# Fitting a nanobody to a heme-binding protein

The surface this nanobody covers, on a heme-binding protein from Enterococcus casseliflavus, takes in the edge of a β-sheet, the neighbouring C-terminal helix and the start of the chain. All structures and binding effects described here come from calculation rather than experiment.

Target: MRLVIAIDQYVKRNYPKPVGIKVVHQGLPIIRFLMAGRKESPWLERKERTVLESGHSSLYVYAQKDRDIQFAKWAQDERYAICGGGFPIIEDRKVTGAICVSGLAHLEDHKVITEVLKQMI

Starting nanobody: QVQLVESGGGVVQAGGSLRLSCAASGSISNIFLMAWYRQAPGNVRRLVAAIGAGTGDTNYEDSVRGRFTISRDNAENTVSLQMNSLKPEDTAIYYCNVLGPNLRRDEIRASWGQGTQVTVSS

Predicted starting complex, target first:
């Protein structure tokens, strides 16, 4: 809940466009929240899949797509999102969840997550 | 890596009080959420209370609201759970949990303690 509020406030302060936010833990959607004006789209779920199946942020996967055959194949697959905005939750070196933001340029989707996490610590 | 050590569990009669403590060590500068979970025999682990590291905001399971108080000592990197008016239903293993970002890897890490037993006798 507090993460969603922090993202909502940060995006409203810094960007003219709304985002969608999704948090998944242990295979269950904990939160799926669209800011006012954000339409439904598959991007949150595509970022979630990319994070859960790679164990990395979706930006990391984007950065490595020219060096990894699997990630290169995902770039041509609509079930994945080879772009920023997804972060893994790691427990005992295994991915157990994801935090995803979508609605801005992909580097800004990623930055939203990193900046909000910095503020919360 | 964050290491968590819980303490303060024990046996108490209904209506009594206990204070649980969880000391965090290691890479602790990046924690944004600390929480207590509990697991009763034959049940899943459930959230009891959480506290935001930077904001101090708290969240409680409905069954403990008004009886339990979560608090954080930032100087000692310790989260505590004051449990008052204890009931037999509060009997469980209590686990400390922390969430923190690892921004070098663009990830969030979750760490768990090993648990401390709380037993409330009628």
């Amino acid at each position: 809940m507090r993460l969603v509020i922090a993202i909502d406030q940060y995006v409203k302060r810094n960007y003219p466009k709304p985002v969608g936010i999704k948090v998944v833990h242990q295979g269950l959607p904990i939160i799926r929240f669209l800011m006012a004006g954000r339409k439904e789209s598959p991007w949150l779920e595509r970022k979630e899949r990319t994070v859960l199946e790679s164990g990395h942020s979706s930006l990391y996967v984007y950065a490595q797509k020219d060096r990894d055959i699997q990630f290169a194949k995902w770039a041509q697959d609509e079930r994945y999102a080879i772009c920023g905005g997804g972060f893994p939750i790691i427990e005992d070196r295994k991915v157990t969840g994801a935090i995803c933001v979508s609605g801005l340029a992909h580097l800004e989707d990623h930055k939203v997550i990193t900046e909000v996490l910095k503020q919360m610590i | 890596q964050v290491q968590l050590v819980e303490s303060g569990g024990g046996v108490v009669q209904a209506g009594g009080s206990l204070r649980l403590s969880c000391a965090a060590s290691g890479s602790i500068s990046n924690i944004f959420l600390m929480a207590w979970y509990r697991q009763a025999p034959g049940n899943v682990r459930r959230l009891v209370a959480a506290i935001g590291a930077g904001t101090g905001d708290t969240n409680y399971e409905d069954s403990v609201r008004g009886r339990f108080t979560i608090s954080r000592d930032n100087a000692e990197n310790t989260v505590s759970l004051q449990m008052n008016s204890l009931k037999p239903e509060d009997t469980a293993i209590y686990y400390c949990n922390v969430l923190g970002p690892n921004l070098r890897r663009d990830e969030i890490r979750a760490s768990w303690g090993q648990g401390t037993q709380v037993t409330v006798s009628s």

Numbering runs sequentially along each chain, not by an antibody scheme. Every substitution is in the nanobody, and each mutant is compared with the reference, the best design up to that point.

## F32->T and D57->R

In CDR1, F32 rests against the target's L117 and M120, while D57 in CDR2 forms a salt bridge with the target's R2. What happens with a small polar residue at 32 and the opposite charge at 57?

Result: The mutant underperforms in silico, and its binding position is uncertain. Lost hydrophobic contact and repulsion from R2 are both plausible causes.

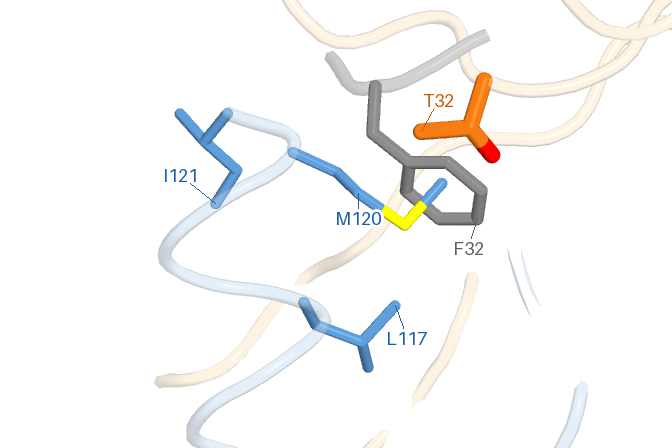
F32->T near the target's L117, M120 and I121, with the old side chain gray, the new one orange and target residues blue. Here and below, any dashes link polar atoms that lie close in one sampled model; the discussion ignores those that don't recur across predictions.

## F32->W

Would a larger ring suit F32's place against the target's L117 and M120?

Result: Predicted affinity falls, and no reliable pose emerges. Tryptophan may be too bulky here.

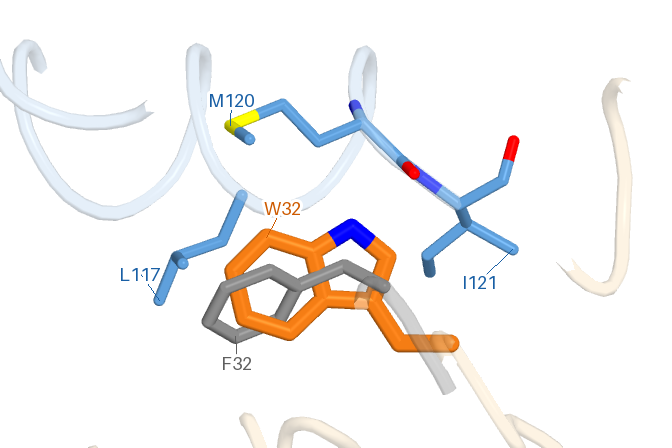
F32->W beside the target's L117, M120 and I121.

## I31->N and P101->D

I31 in CDR1 has no consistent target contact, whereas P101 in CDR3 lies on the target's L117 and I121. How do polar replacements fare?

Result: The pair underperforms in silico, with no dependable placement. Burying aspartate against hydrophobic residues is probably costly, though I31->N may contribute.

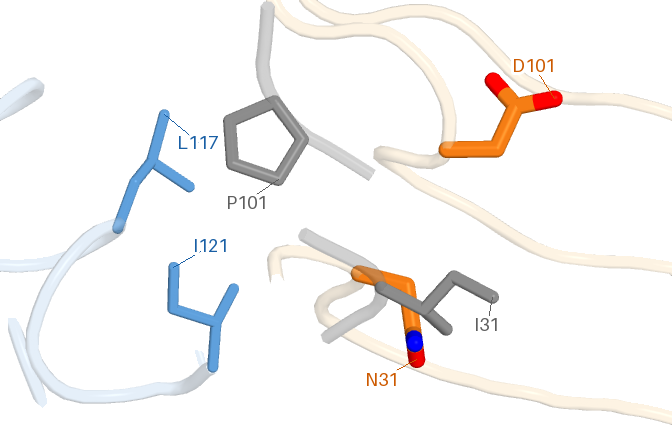
P101->D and I31->N, overlaid on the reference pose, with the target's L117 and I121.

## E107->G

E107 in CDR3 leans on the target's P88 and I90 at the sheet edge. What does removing its side chain do?

Result: Predicted affinity drops, and the docking becomes uncertain. Glycine likely gives up packing and loosens a segment that pairs with the target's strand.

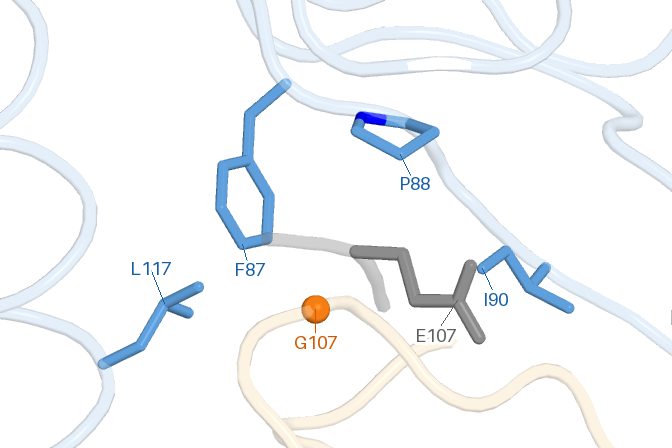
E107->G near the target's F87, P88, I90 and L117.

## L99->F

L99 in CDR3 makes no lasting contact with the target. Does an aromatic ring change anything?

Result: The mutant outperforms in silico and becomes the reference. F99 only grazes the target's I89, too little to explain the gain; it might also support the CDR3 loop.

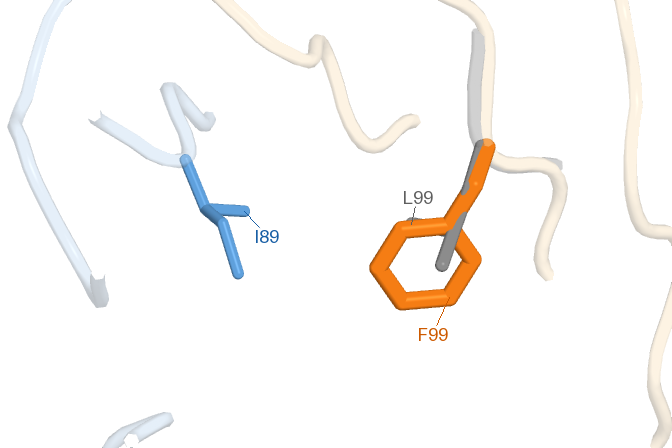
L99->F beside the target's I89.

## L103->G and D106->N

In CDR3, L103 covers the target's helix at T114, L117 and K118. D106 touches the target's F87 and H110 and hydrogen-bonds to the histidine. What follows from removing one side chain and neutralising the other?

Result: Predicted affinity falls sharply, leaving no trustworthy pose. Both substitutions probably disturb contacts with the helix, but their effects cannot be separated.

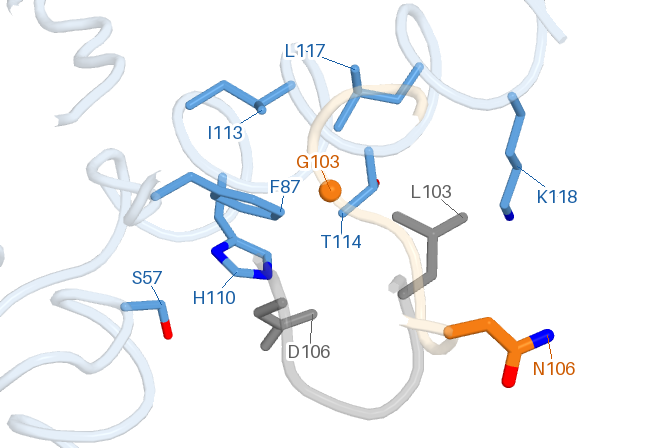
L103->G and D106->N, overlaid on the reference pose, with target residues including F87, H110, T114, L117 and K118.

## G52->L

G52 in CDR2 just brushes the target's R2. How does leucine do in its place?

Result: It underperforms in silico, and the complex is poorly defined. A large side chain may crowd R2 or distort CDR2.

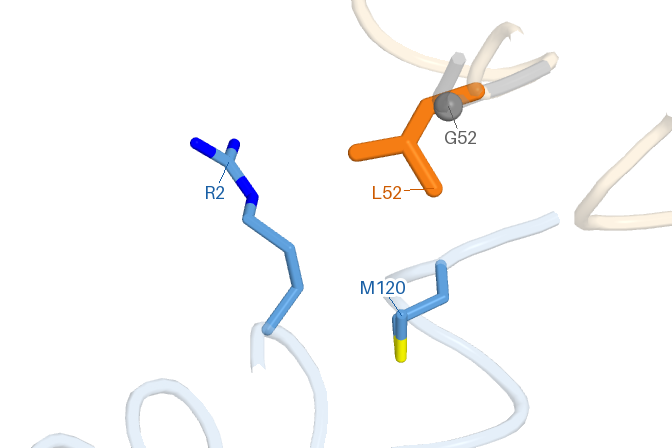
G52->L near the target's R2 and M120.

## T55->A and E107->F

T55 in CDR2 hydrogen-bonds to the target's R2, and E107 lies over the target's P88 and I90. What comes of making both nonpolar?

Result: Predicted affinity rises, and both substitutions are kept. A55 loses the hydrogen bond, while F107 retains the glutamate's partners. The nanobody's F99 now reaches the target's H25, and its I108 reaches F87. A ring plausibly suits proline and isoleucine better than a charge does, although E107->F is not tested alone.

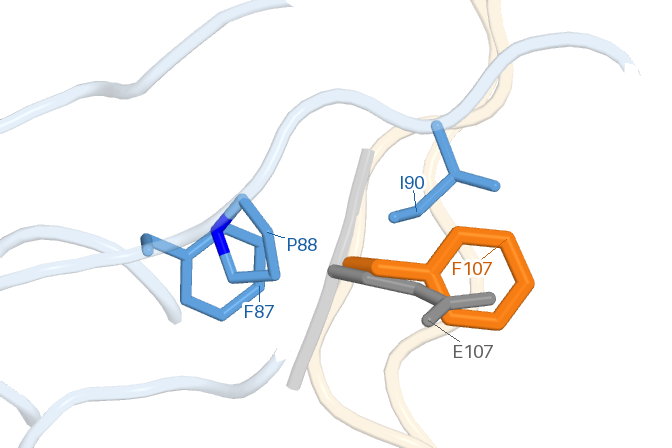
E107->F with the target's F87, P88 and I90.

## P101->F

P101 sits against the target's L117 and I121. What does phenylalanine make of this spot?

Result: The mutant outperforms in silico and is the new reference. F101 touches the same residues, perhaps covering them more fully. Nearby contacts shift: the nanobody's A53 gains the target's I121, while its F32 loses I121 and its L103 loses L117.

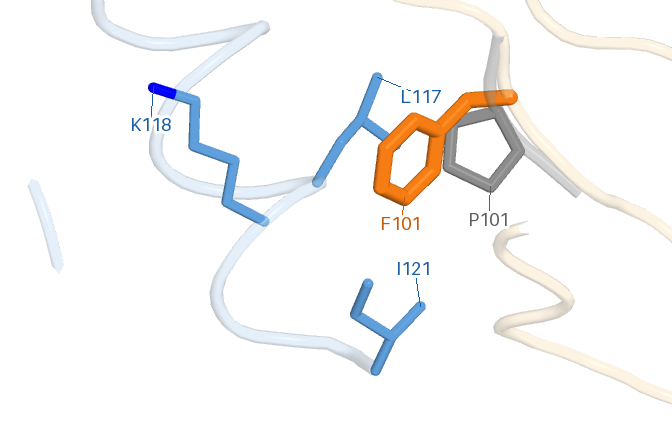
P101->F with the target's L117, K118 and I121.

## G52->A and I108->T

G52 lies at the fringe of the target's R2. I108 in CDR3 nestles among the target's F87, I89, I99 and L117, and its backbone hydrogen-bonds to those of P88 and I90. What do an added methyl at 52 and a threonine at 108 bring?

Result: Predicted affinity falls steeply, and the nanobody cannot be placed reliably. A smaller, polar residue in that hydrophobic pocket is the likelier cause, but G52->A may share responsibility.

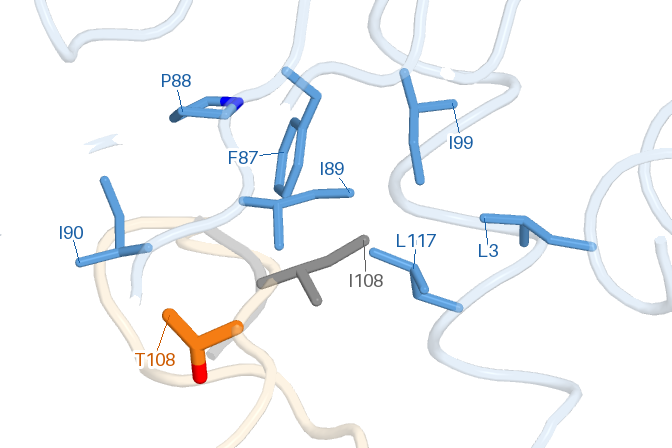
I108->T, overlaid on the reference pose, among target residues including F87, I89, I99 and L117.

## I31->T

I31 now makes glancing contact with the target's I121. How does threonine compare?

Result: It underperforms in silico, though it skims I121 just as isoleucine does. The nanobody's F32 and F101 gain contacts, while its L33, A53 and L103 lose their hold on the target's R2, I121 and T114, respectively. The effect seems indirect, and its cause is unclear.

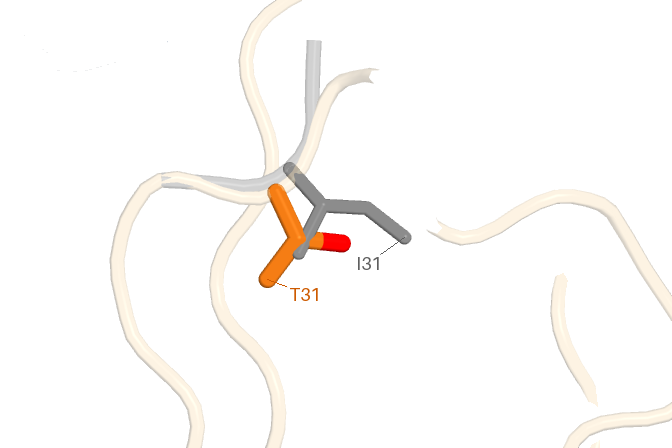
I31->T, with no target residue close enough to be drawn.

## G52->S and A53->T

In CDR2, G52 borders the target's R2, and A53 presses on the target's I121. What do small hydroxyl-bearing side chains do here?

Result: Predicted affinity holds about level, and the reference stays. S52 remains marginal to R2, T53 lightly touches the target's M120 and I121, and the nanobody's G54 gains a backbone hydrogen bond to M120. Gains and losses may cancel.

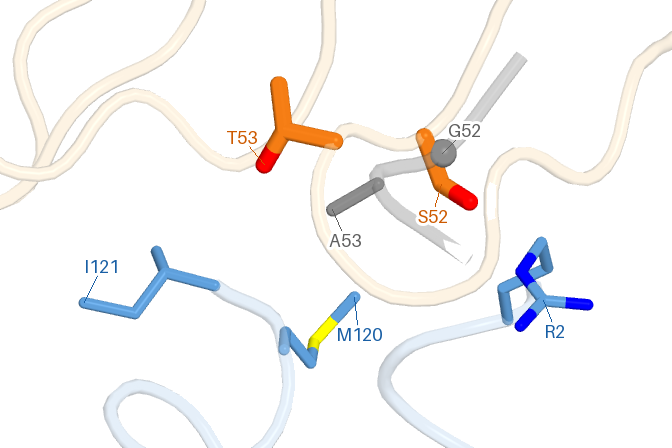
G52->S and A53->T near the target's R2, M120 and I121.

## F32->L

F32 still contacts the target's L117 and M120. What if it stays hydrophobic but loses its ring?

Result: Predicted affinity falls. L32 keeps both partners and adds the target's I121, while the nanobody's L33 loses R2. With tryptophan also underperforming, the fit seems to depend on phenylalanine's particular size and shape.

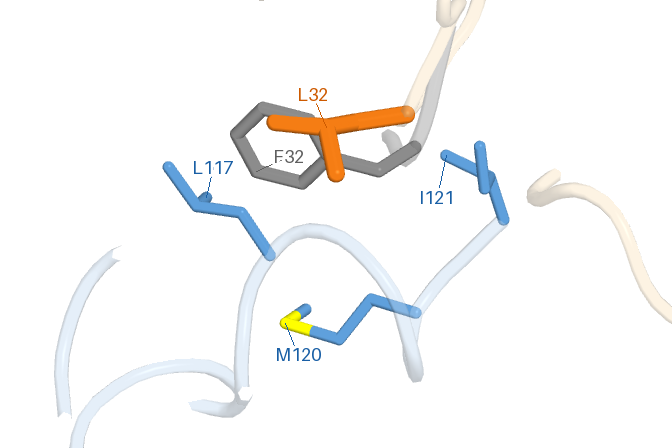
F32->L with the target's L117, M120 and I121.

## L33->Q and G54->R

L33 in CDR1 lies against the target's R2, and G54 in CDR2 has no regular partner. How do longer, polar side chains fare?

Result: The mutant outperforms in silico, and both substitutions carry forward. Q33 hydrogen-bonds to R2, R54 hydrogen-bonds to the target's backbone at Q119 and I121, and the nanobody's framework residue W112 gains contact with the target's L28. Glutamine can accept a bond from arginine, and a positive charge suits a helix's C-terminal end, so either could help.

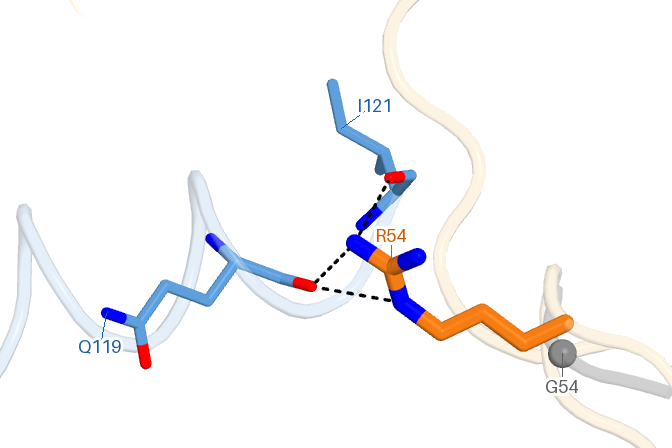
G54->R with the target's Q119 and I121.

## A55->T and F101->V

A55 has no stable target contact, while F101 rests on the target's L117 and I121. What comes of restoring threonine at 55 and shrinking 101?

Result: Predicted affinity rises, and this mutant becomes the reference. T55 finds no lasting partner, and V101 contacts the target's F87 and L117. The nanobody's R54 replaces A53 against the target's I121, and its framework residues V44 and R46 reach the target's P29. Valine may let the nanobody settle differently, though neither substitution can be credited alone.

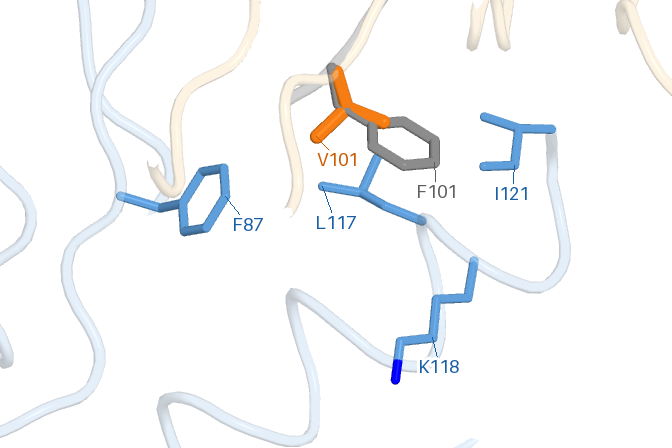
F101->V with the target's F87, L117, K118 and I121.

## The final design

This last reference is the best overall and far outperforms the starting nanobody in silico, with a confidently predicted interface. It carries L33->Q, G54->R, L99->F, P101->V and E107->F.

Final nanobody: QVQLVESGGGVVQAGGSLRLSCAASGSISNIFQMAWYRQAPGNVRRLVAAIGARTGDTNYEDSVRGRFTISRDNAENTVSLQMNSLKPEDTAIYYCNVFGVNLRRDFIRASWGQGTQVTVSS

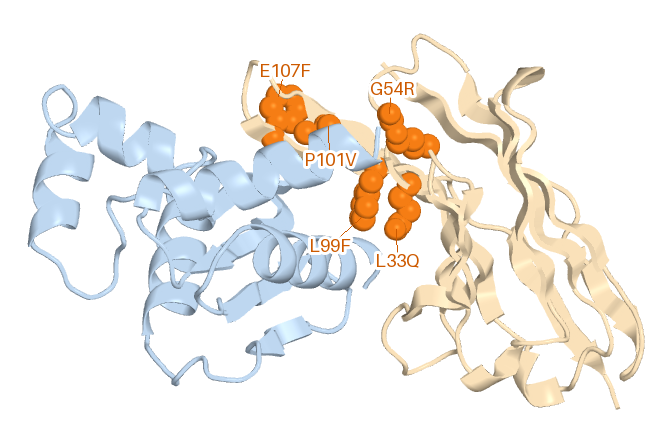
The final complex, with the target pale blue, the nanobody pale orange and side chains that differ from the start as orange spheres.

## What this target wants

At the sheet edge, the predictions favor a CDR3 whose I108 and A110 pair backbone to backbone with the target's strand at P88 and I90. Isoleucine at 108 fills the pocket beside it, phenylalanine at 107 covers the strand, and phenylalanine at 99 meets the target's H25.

Along the target's helix, they favor hydrophobic cover around L117, supplied by the nanobody's F32, L103 and a nonpolar residue at 101. Polar partners belong at the margins: D106 for the target's H110, Q33 and D57 for its R2, and R54 for the helix end.

The predictions argue against replacing the nanobody's F32 or I31, adding bulk at 52, or putting glycine at 107. With less certainty, since these substitutions come in pairs, they also disfavor a positive charge facing the target's R2, polar residues at 101 or 108, and giving up L103 and D106.